Designing a minibinder against a CBS domain protein

How can a small protein grip a surface that is greasy in the middle but dotted with charges and exposed backbone? Its side chains must fit the nonpolar patches without burying polar groups that have no partner. That is the problem posed by this site on a CBS domain-containing protein from unclassified Candidatus Melainabacteria. All structures and binding outcomes here are computed, not measured.

The target sequence: MIAKTKQFTVRDFMQRNVFTTEPNQTIFSVSVLMASKNIGAVPIVQEDGTFIGIITDRDIVIRCNALGKDPNRTKVCECLTANPTRTVPSHSITDAVKLMSDFGTRRLPVVENDKLIGIISIADIAKASAFCPNEKYPDETCILIDIAKELQKSSHLEHSCISCHL

The starting binder, 77 residues long: SDEYYADAFIKALLDRKERGKYSAKELEKGMKAFLNSKKAQKKYKKDIEEFLKSKGVDMTAEEFIELLRLLYKVLAQ

Each round mutates the running best, initially this binder. Mutated residues are always the binder's, and the residues they contact are the target's.

The binder's Leu13 grazes Phe131 and Ile143, while Leu75 packs against Ile122 and Ala148. If Leu13 to Pro and Leu75 to Phe were adopted, would they be worth keeping? No, predicted binding falls sharply, and no reliable bound arrangement emerges. Proline may disrupt its helix, or phenylalanine may be too bulky.

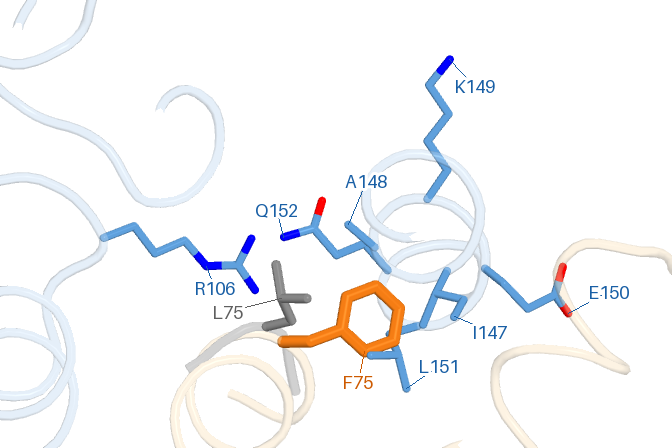
Leu75 to Phe, overlaid on the earlier pose near target Arg106, Ala148 and Leu151, with the old side chain gray, the new one orange and target residues blue. The close-ups each come from a single predicted structure, whose polar contacts are dashed; the text follows the consensus of the predictions, so the two can differ.

Glu28 lies against the target's Ile147, Glu150 and Leu151. Does Glu28 to Ala weaken the interaction? No, the predicted interaction tightens, and this becomes the running best. Alanine retains contact with Glu150, so the gain plausibly comes from removing a negative charge beside another.

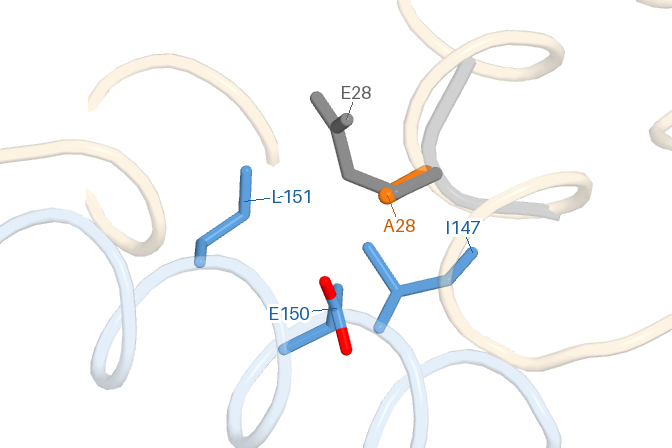
Glu28 to Ala, with target Ile147, Glu150 and Leu151.

Leu27 packs against the target's Ile143 and Ile147, and Asp58 against Thr5. Is the binder weaker or stronger with Leu27 to Glu and Asp58 to Leu? It is predicted to be much weaker, with no dependable placement on the target. A charge pressed against isoleucines is the likelier culprit, though the pair is not separated.

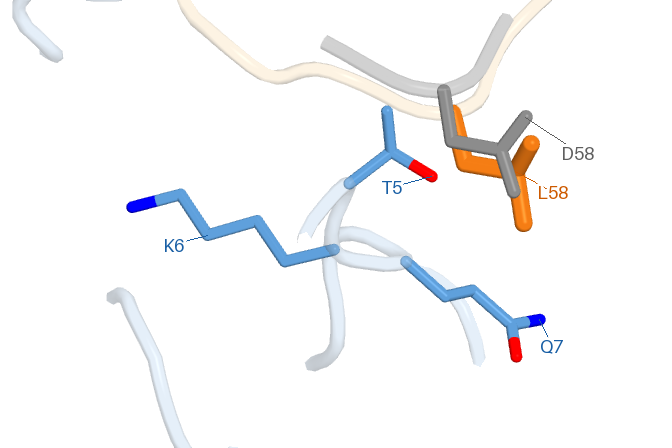
Asp58 to Leu, with target Thr5, Lys6 and Gln7.

Phe51 rests on the target's Ala130 and Pro133, and Val57 on Phe8. Would Phe51 to Tyr and Val57 to Ile be worth keeping? Yes, predicted binding improves, and both join the running best. Tyrosine hydrogen-bonds to the backbone of Ser129 and Ala130, while isoleucine reaches Ala130 as well as Phe8. Either addition could explain the gain.

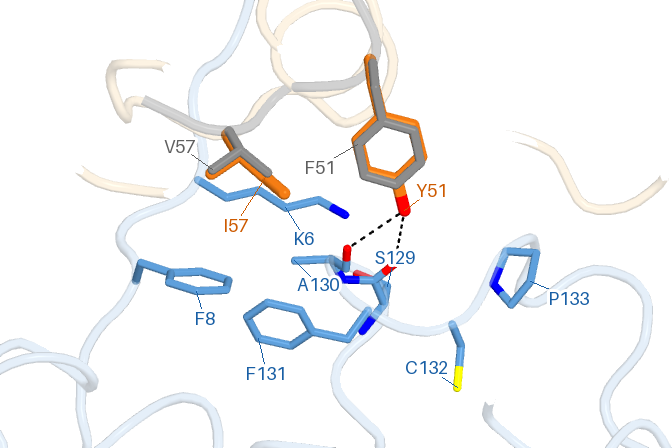
Phe51 to Tyr and Val57 to Ile, with target Phe8, Ser129, Ala130 and Pro133.

Asp15, in a binder loop, only brushes the target's Pro133. Does Asp15 to Phe weaken the interaction? Yes, in the prediction it does, so aspartate stays. The ring finds no lasting partner, and the binder's Asp58 loses Thr5. The contacts offer no clear explanation.

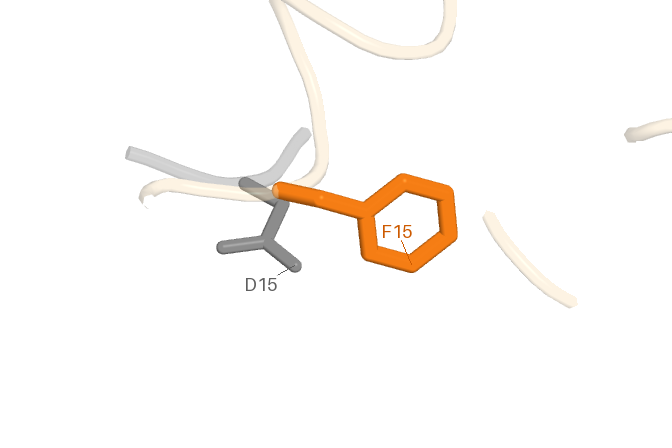
Asp15 to Phe, with no target residue close enough to be drawn.

Arg16 lies against the target's Tyr137 and forms a salt bridge with Glu140. Is the binder weaker or stronger with Arg16 to Glu? Neither, by prediction, and arginine stays. Glutamate instead touches Pro133 and hydrogen-bonds to Asn134, suggesting that the salt bridge is replaceable.

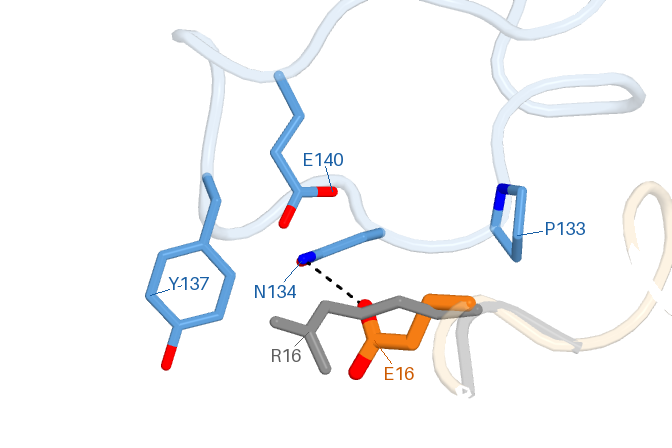
Arg16 to Glu, with target Pro133, Asn134, Tyr137 and Glu140.

Arg16 therefore still pairs with the target's Glu140, while Leu68 packs against Phe131. Would Arg16 to Lys and Leu68 to Arg be worth adopting? No, predicted binding declines steeply. Lysine makes no stable contact, and Arg68 trades Phe131 for a hydrogen bond to the Ser129 backbone. Since position 16 tolerated charge reversal, suspicion falls on the charge introduced at 68.

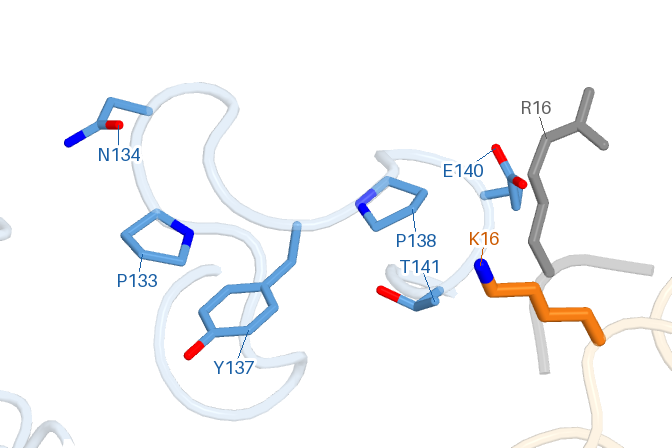
Arg16 to Lys, with target Asn134, Tyr137 and Glu140.

Phe64 touches the target's Phe131, and Leu67 covers Ile93, Thr94, Val97 and Phe131. Do Phe64 to Tyr and Leu67 to Asn weaken the interaction? Yes, they are predicted to weaken it greatly. Tyrosine keeps Phe131 and hydrogen-bonds to its backbone, but asparagine retains only Phe131. Uncovering the mostly nonpolar patch around Ile93 probably does the damage.

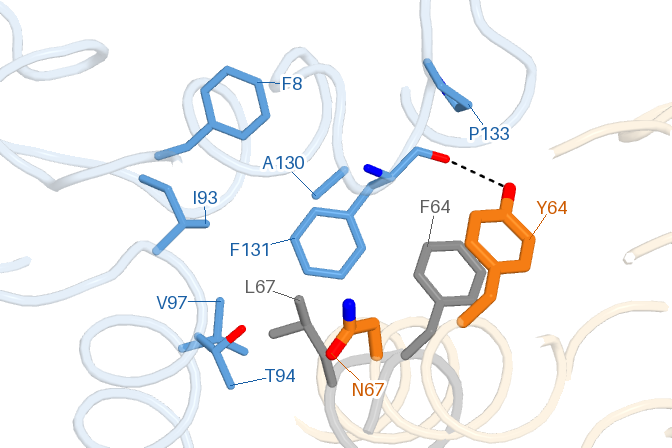
Leu67 to Asn and Phe64 to Tyr, with target Ile93, Thr94, Val97 and Phe131.

Arg19 touches the target's Ile143 and forms a salt bridge with Asp146, while Ala76 skims Leu151 and Gln152. Is the binder weaker or stronger with Arg19 to His and Ala76 to Phe? The prediction is far weaker. Histidine makes a hydrogen bond in place of the salt bridge, and phenylalanine settles on Leu151, which the binder's Tyr72 no longer touches. Lost charge pairing or crowding could be responsible.

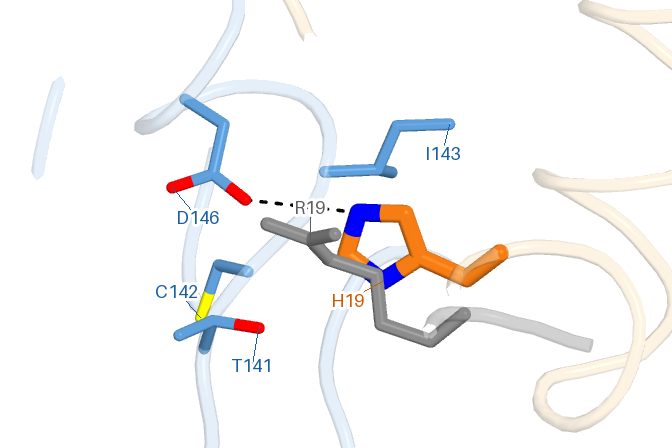
Arg19 to His, with target Thr141, Ile143 and Asp146.

Phe64 still rests on the target's Phe131. Would Phe64 to Ile be worth keeping? No, predicted binding declines. Isoleucine also touches Phe131, but the binder's Leu67 and Leu71 lose it. A branched side chain may organize this cluster less well than a ring.

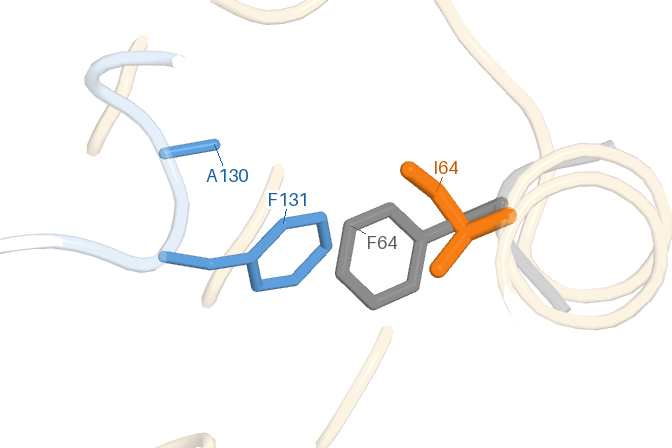
Phe64 to Ile, with target Ala130 and Phe131.

With Phe64 against the target's Phe131 and Leu67 over the Ile93 patch, do Phe64 to Lys and Leu67 to Ala weaken the interaction? Yes, severely in the prediction, which yields no trustworthy complex. Adding a charge and shrinking its neighbor probably strips away central nonpolar packing.

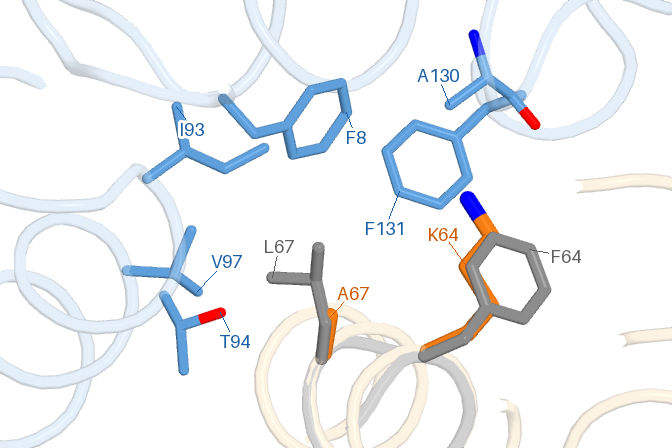
Leu67 to Ala and Phe64 to Lys, overlaid on the earlier pose near target Ile93, Val97 and Phe131.

Arg19 pairs with the target's Asp146, and Leu71 nestles among Val97, Ile122, Ile125 and Phe131. Is the binder weaker or stronger with Arg19 to Lys and Leu71 to Phe? It is predicted to be weaker. Lysine gives up the salt bridge for the Thr141 backbone, and phenylalanine leaves Val97 while reaching Ala126 and Leu144. Backbone hydrogen bonds to the target's Lys6 and Arg106 also disappear, perhaps because the ring shifts the binder.

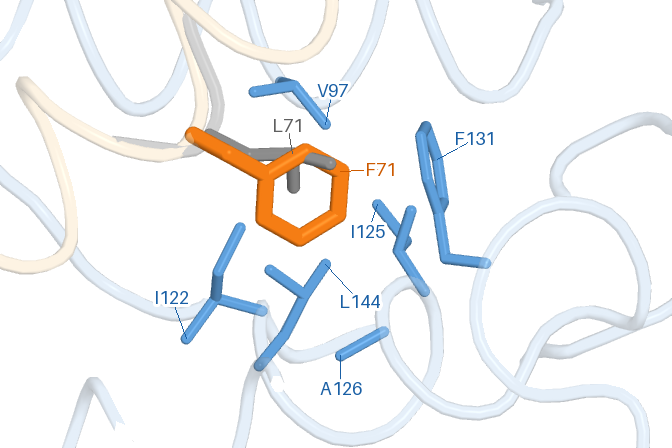
Leu71 to Phe, with target Val97, Ile122, Ile125, Ala126, Phe131 and Leu144.

Asp58 touches the target's Thr5, while Gln77 touches Gly104 and makes backbone hydrogen bonds to Arg106 and Gln152. Would Asp58 to Val and Gln77 to Leu be worth keeping? Not especially; predicted binding barely changes, and neither is kept. Valine has no persistent partner, while leucine adds packing on Thr105 and Arg106. Its backbone bonds survive and may matter more than its side chain.

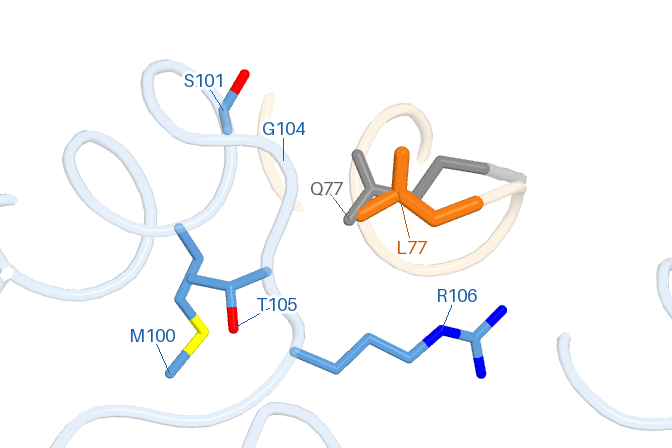
Gln77 to Leu, with target Gly104, Thr105 and Arg106.

Asp58 remains beside the target's Thr5, and Phe64 against Phe131. Do Asp58 to Asn and Phe64 to Tyr weaken the interaction? No, the predicted interaction tightens greatly, and both enter the running best. Asparagine packs against Lys6, and tyrosine hydrogen-bonds to the Ser129 backbone, perhaps anchoring its helix. Neither can take sole credit, but the result suggests that Asn67 caused the earlier loss involving Tyr64.

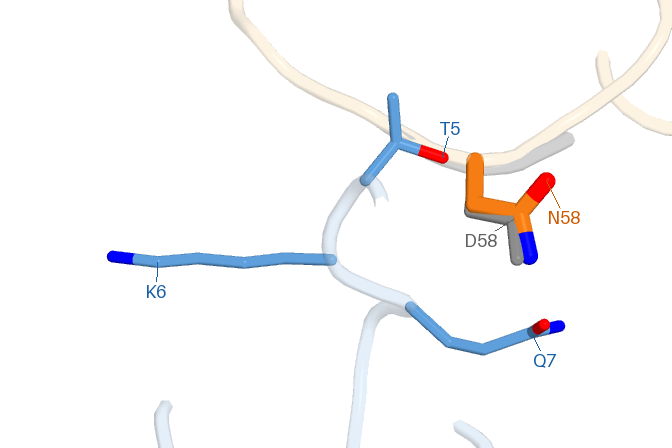
Asp58 to Asn, with target Thr5, Lys6 and Gln7.

Ile57 now packs against the target's Phe8 and Phe131. Is the binder weaker or stronger with Ile57 to Leu? Neither, in the prediction, so isoleucine stays. Leucine touches the same rings, which seem to accept either shape.

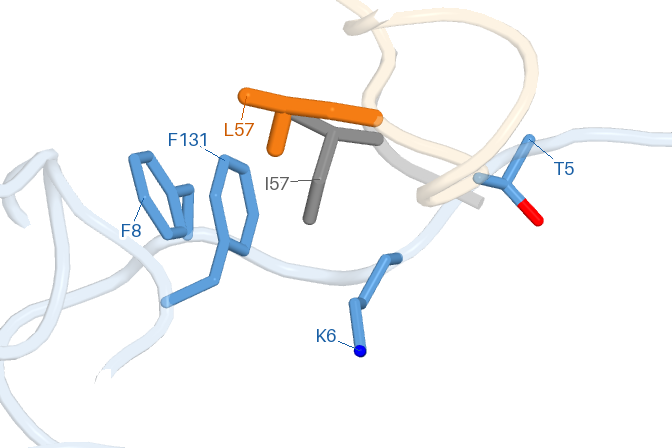
Ile57 to Leu, with target Phe8 and Phe131.

Lys73 hardly reaches the target's Ser101. Would Lys73 to Gln be worth keeping? Not really; predicted binding stays about level, and lysine remains. Glutamine hydrogen-bonds to Ser101, but a bond at the edge may merely replace one with water.

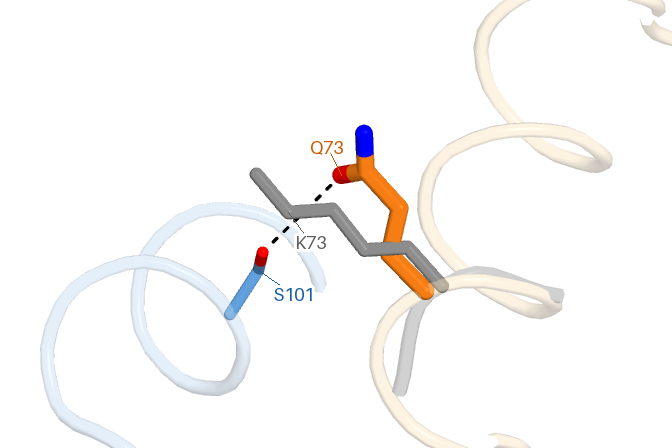
Lys73 to Gln, with target Ser101.

Asn58 touches the target's Lys6, and Leu67 now sits against Phe8, Ile93 and Thr94. Do Asn58 to Tyr and Leu67 to Tyr weaken the interaction? Yes, the predicted loss is large. Tyr58 has no steady partner, while Tyr67 gains Val97 and a hydrogen bond to Ser129 but leaves Phe8. The binder's Leu71 also loses Ala126, so the bulkier residue at 67 may be displacing its helix.

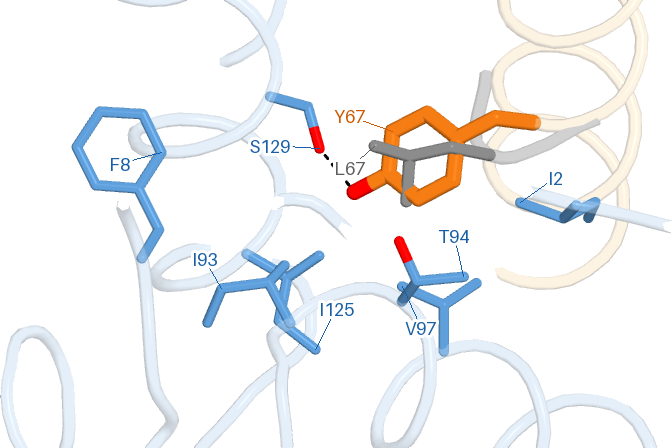
Leu67 to Tyr, with target Phe8, Ile93, Thr94, Val97 and Ser129.

Lys55 leans on the target's Phe131, and Val74 packs against Met100, Ser101 and Ile122. Is the binder weaker or stronger with Lys55 to Phe and Val74 to Ser? It is predicted to be much weaker. Phenylalanine keeps Phe131, but serine loses Met100 and Ser101, and the binder's Leu75 loses its backbone bond to Arg106. Serine probably leaves this hollow underfilled, though it is not tested alone.

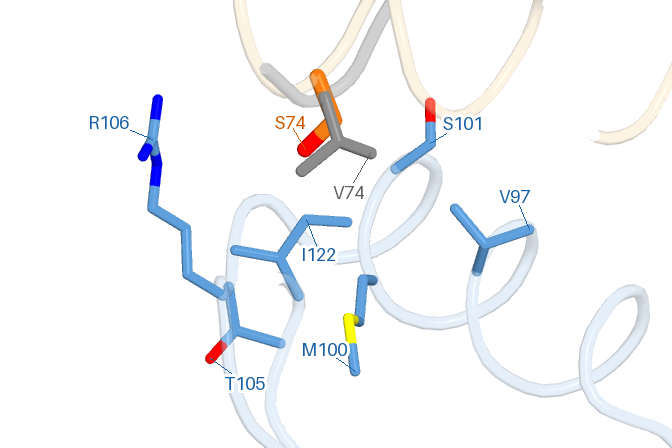
Val74 to Ser, with target Met100, Ser101, Arg106 and Ile122.

The best design overall carries Glu28 to Ala, Phe51 to Tyr, Val57 to Ile, Asp58 to Asn and Phe64 to Tyr. It is predicted to bind far better than the starting binder, with a confidently modelled interface.

Its sequence: SDEYYADAFIKALLDRKERGKYSAKELAKGMKAFLNSKKAQKKYKKDIEEYLKSKGINMTAEEYIELLRLLYKVLAQ

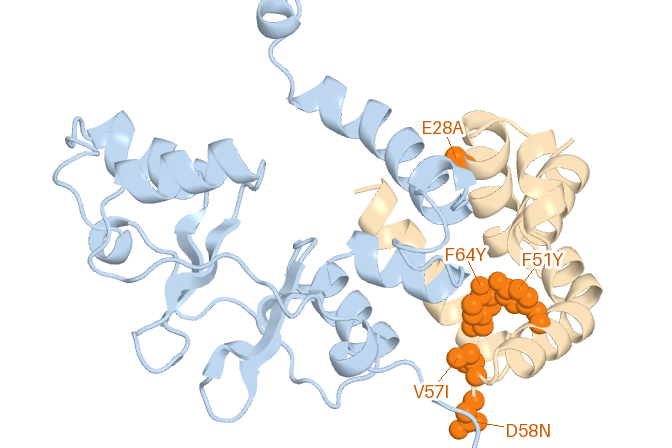
The whole final complex, with the target pale blue, the binder pale orange and side chains that differ from the start shown as orange spheres.

So what does this target want? The predictions favor medium-sized nonpolar side chains along the binder's last helix: Leu67 against the target's Phe8, Ile93 and Thr94, Leu71 and Leu75 around Ile122, and Val74 beside Met100. The binder's Phe9, Leu13, Leu27 and Met31 cover another greasy patch, formed by the target's Ile143, Leu144 and Ile147.

Around these patches, the favored binder has Tyr64 bonding to the target's Ser129 backbone, Tyr51 against Phe131, isoleucine or leucine at 57 near Phe8, and Asn58 beside Lys6. It has a small neutral residue at 28, facing the target's Glu150, and keeps Arg19 paired with Asp146. Binder positions 16, 73 and 77 appear more forgiving.

The predictions discourage charged or small polar residues at the nonpolar contacts, rings in place of the packed leucines, and proline within a helix. Much of that evidence comes from paired mutations, so the overall pattern is firmer than the verdict on any one substitution.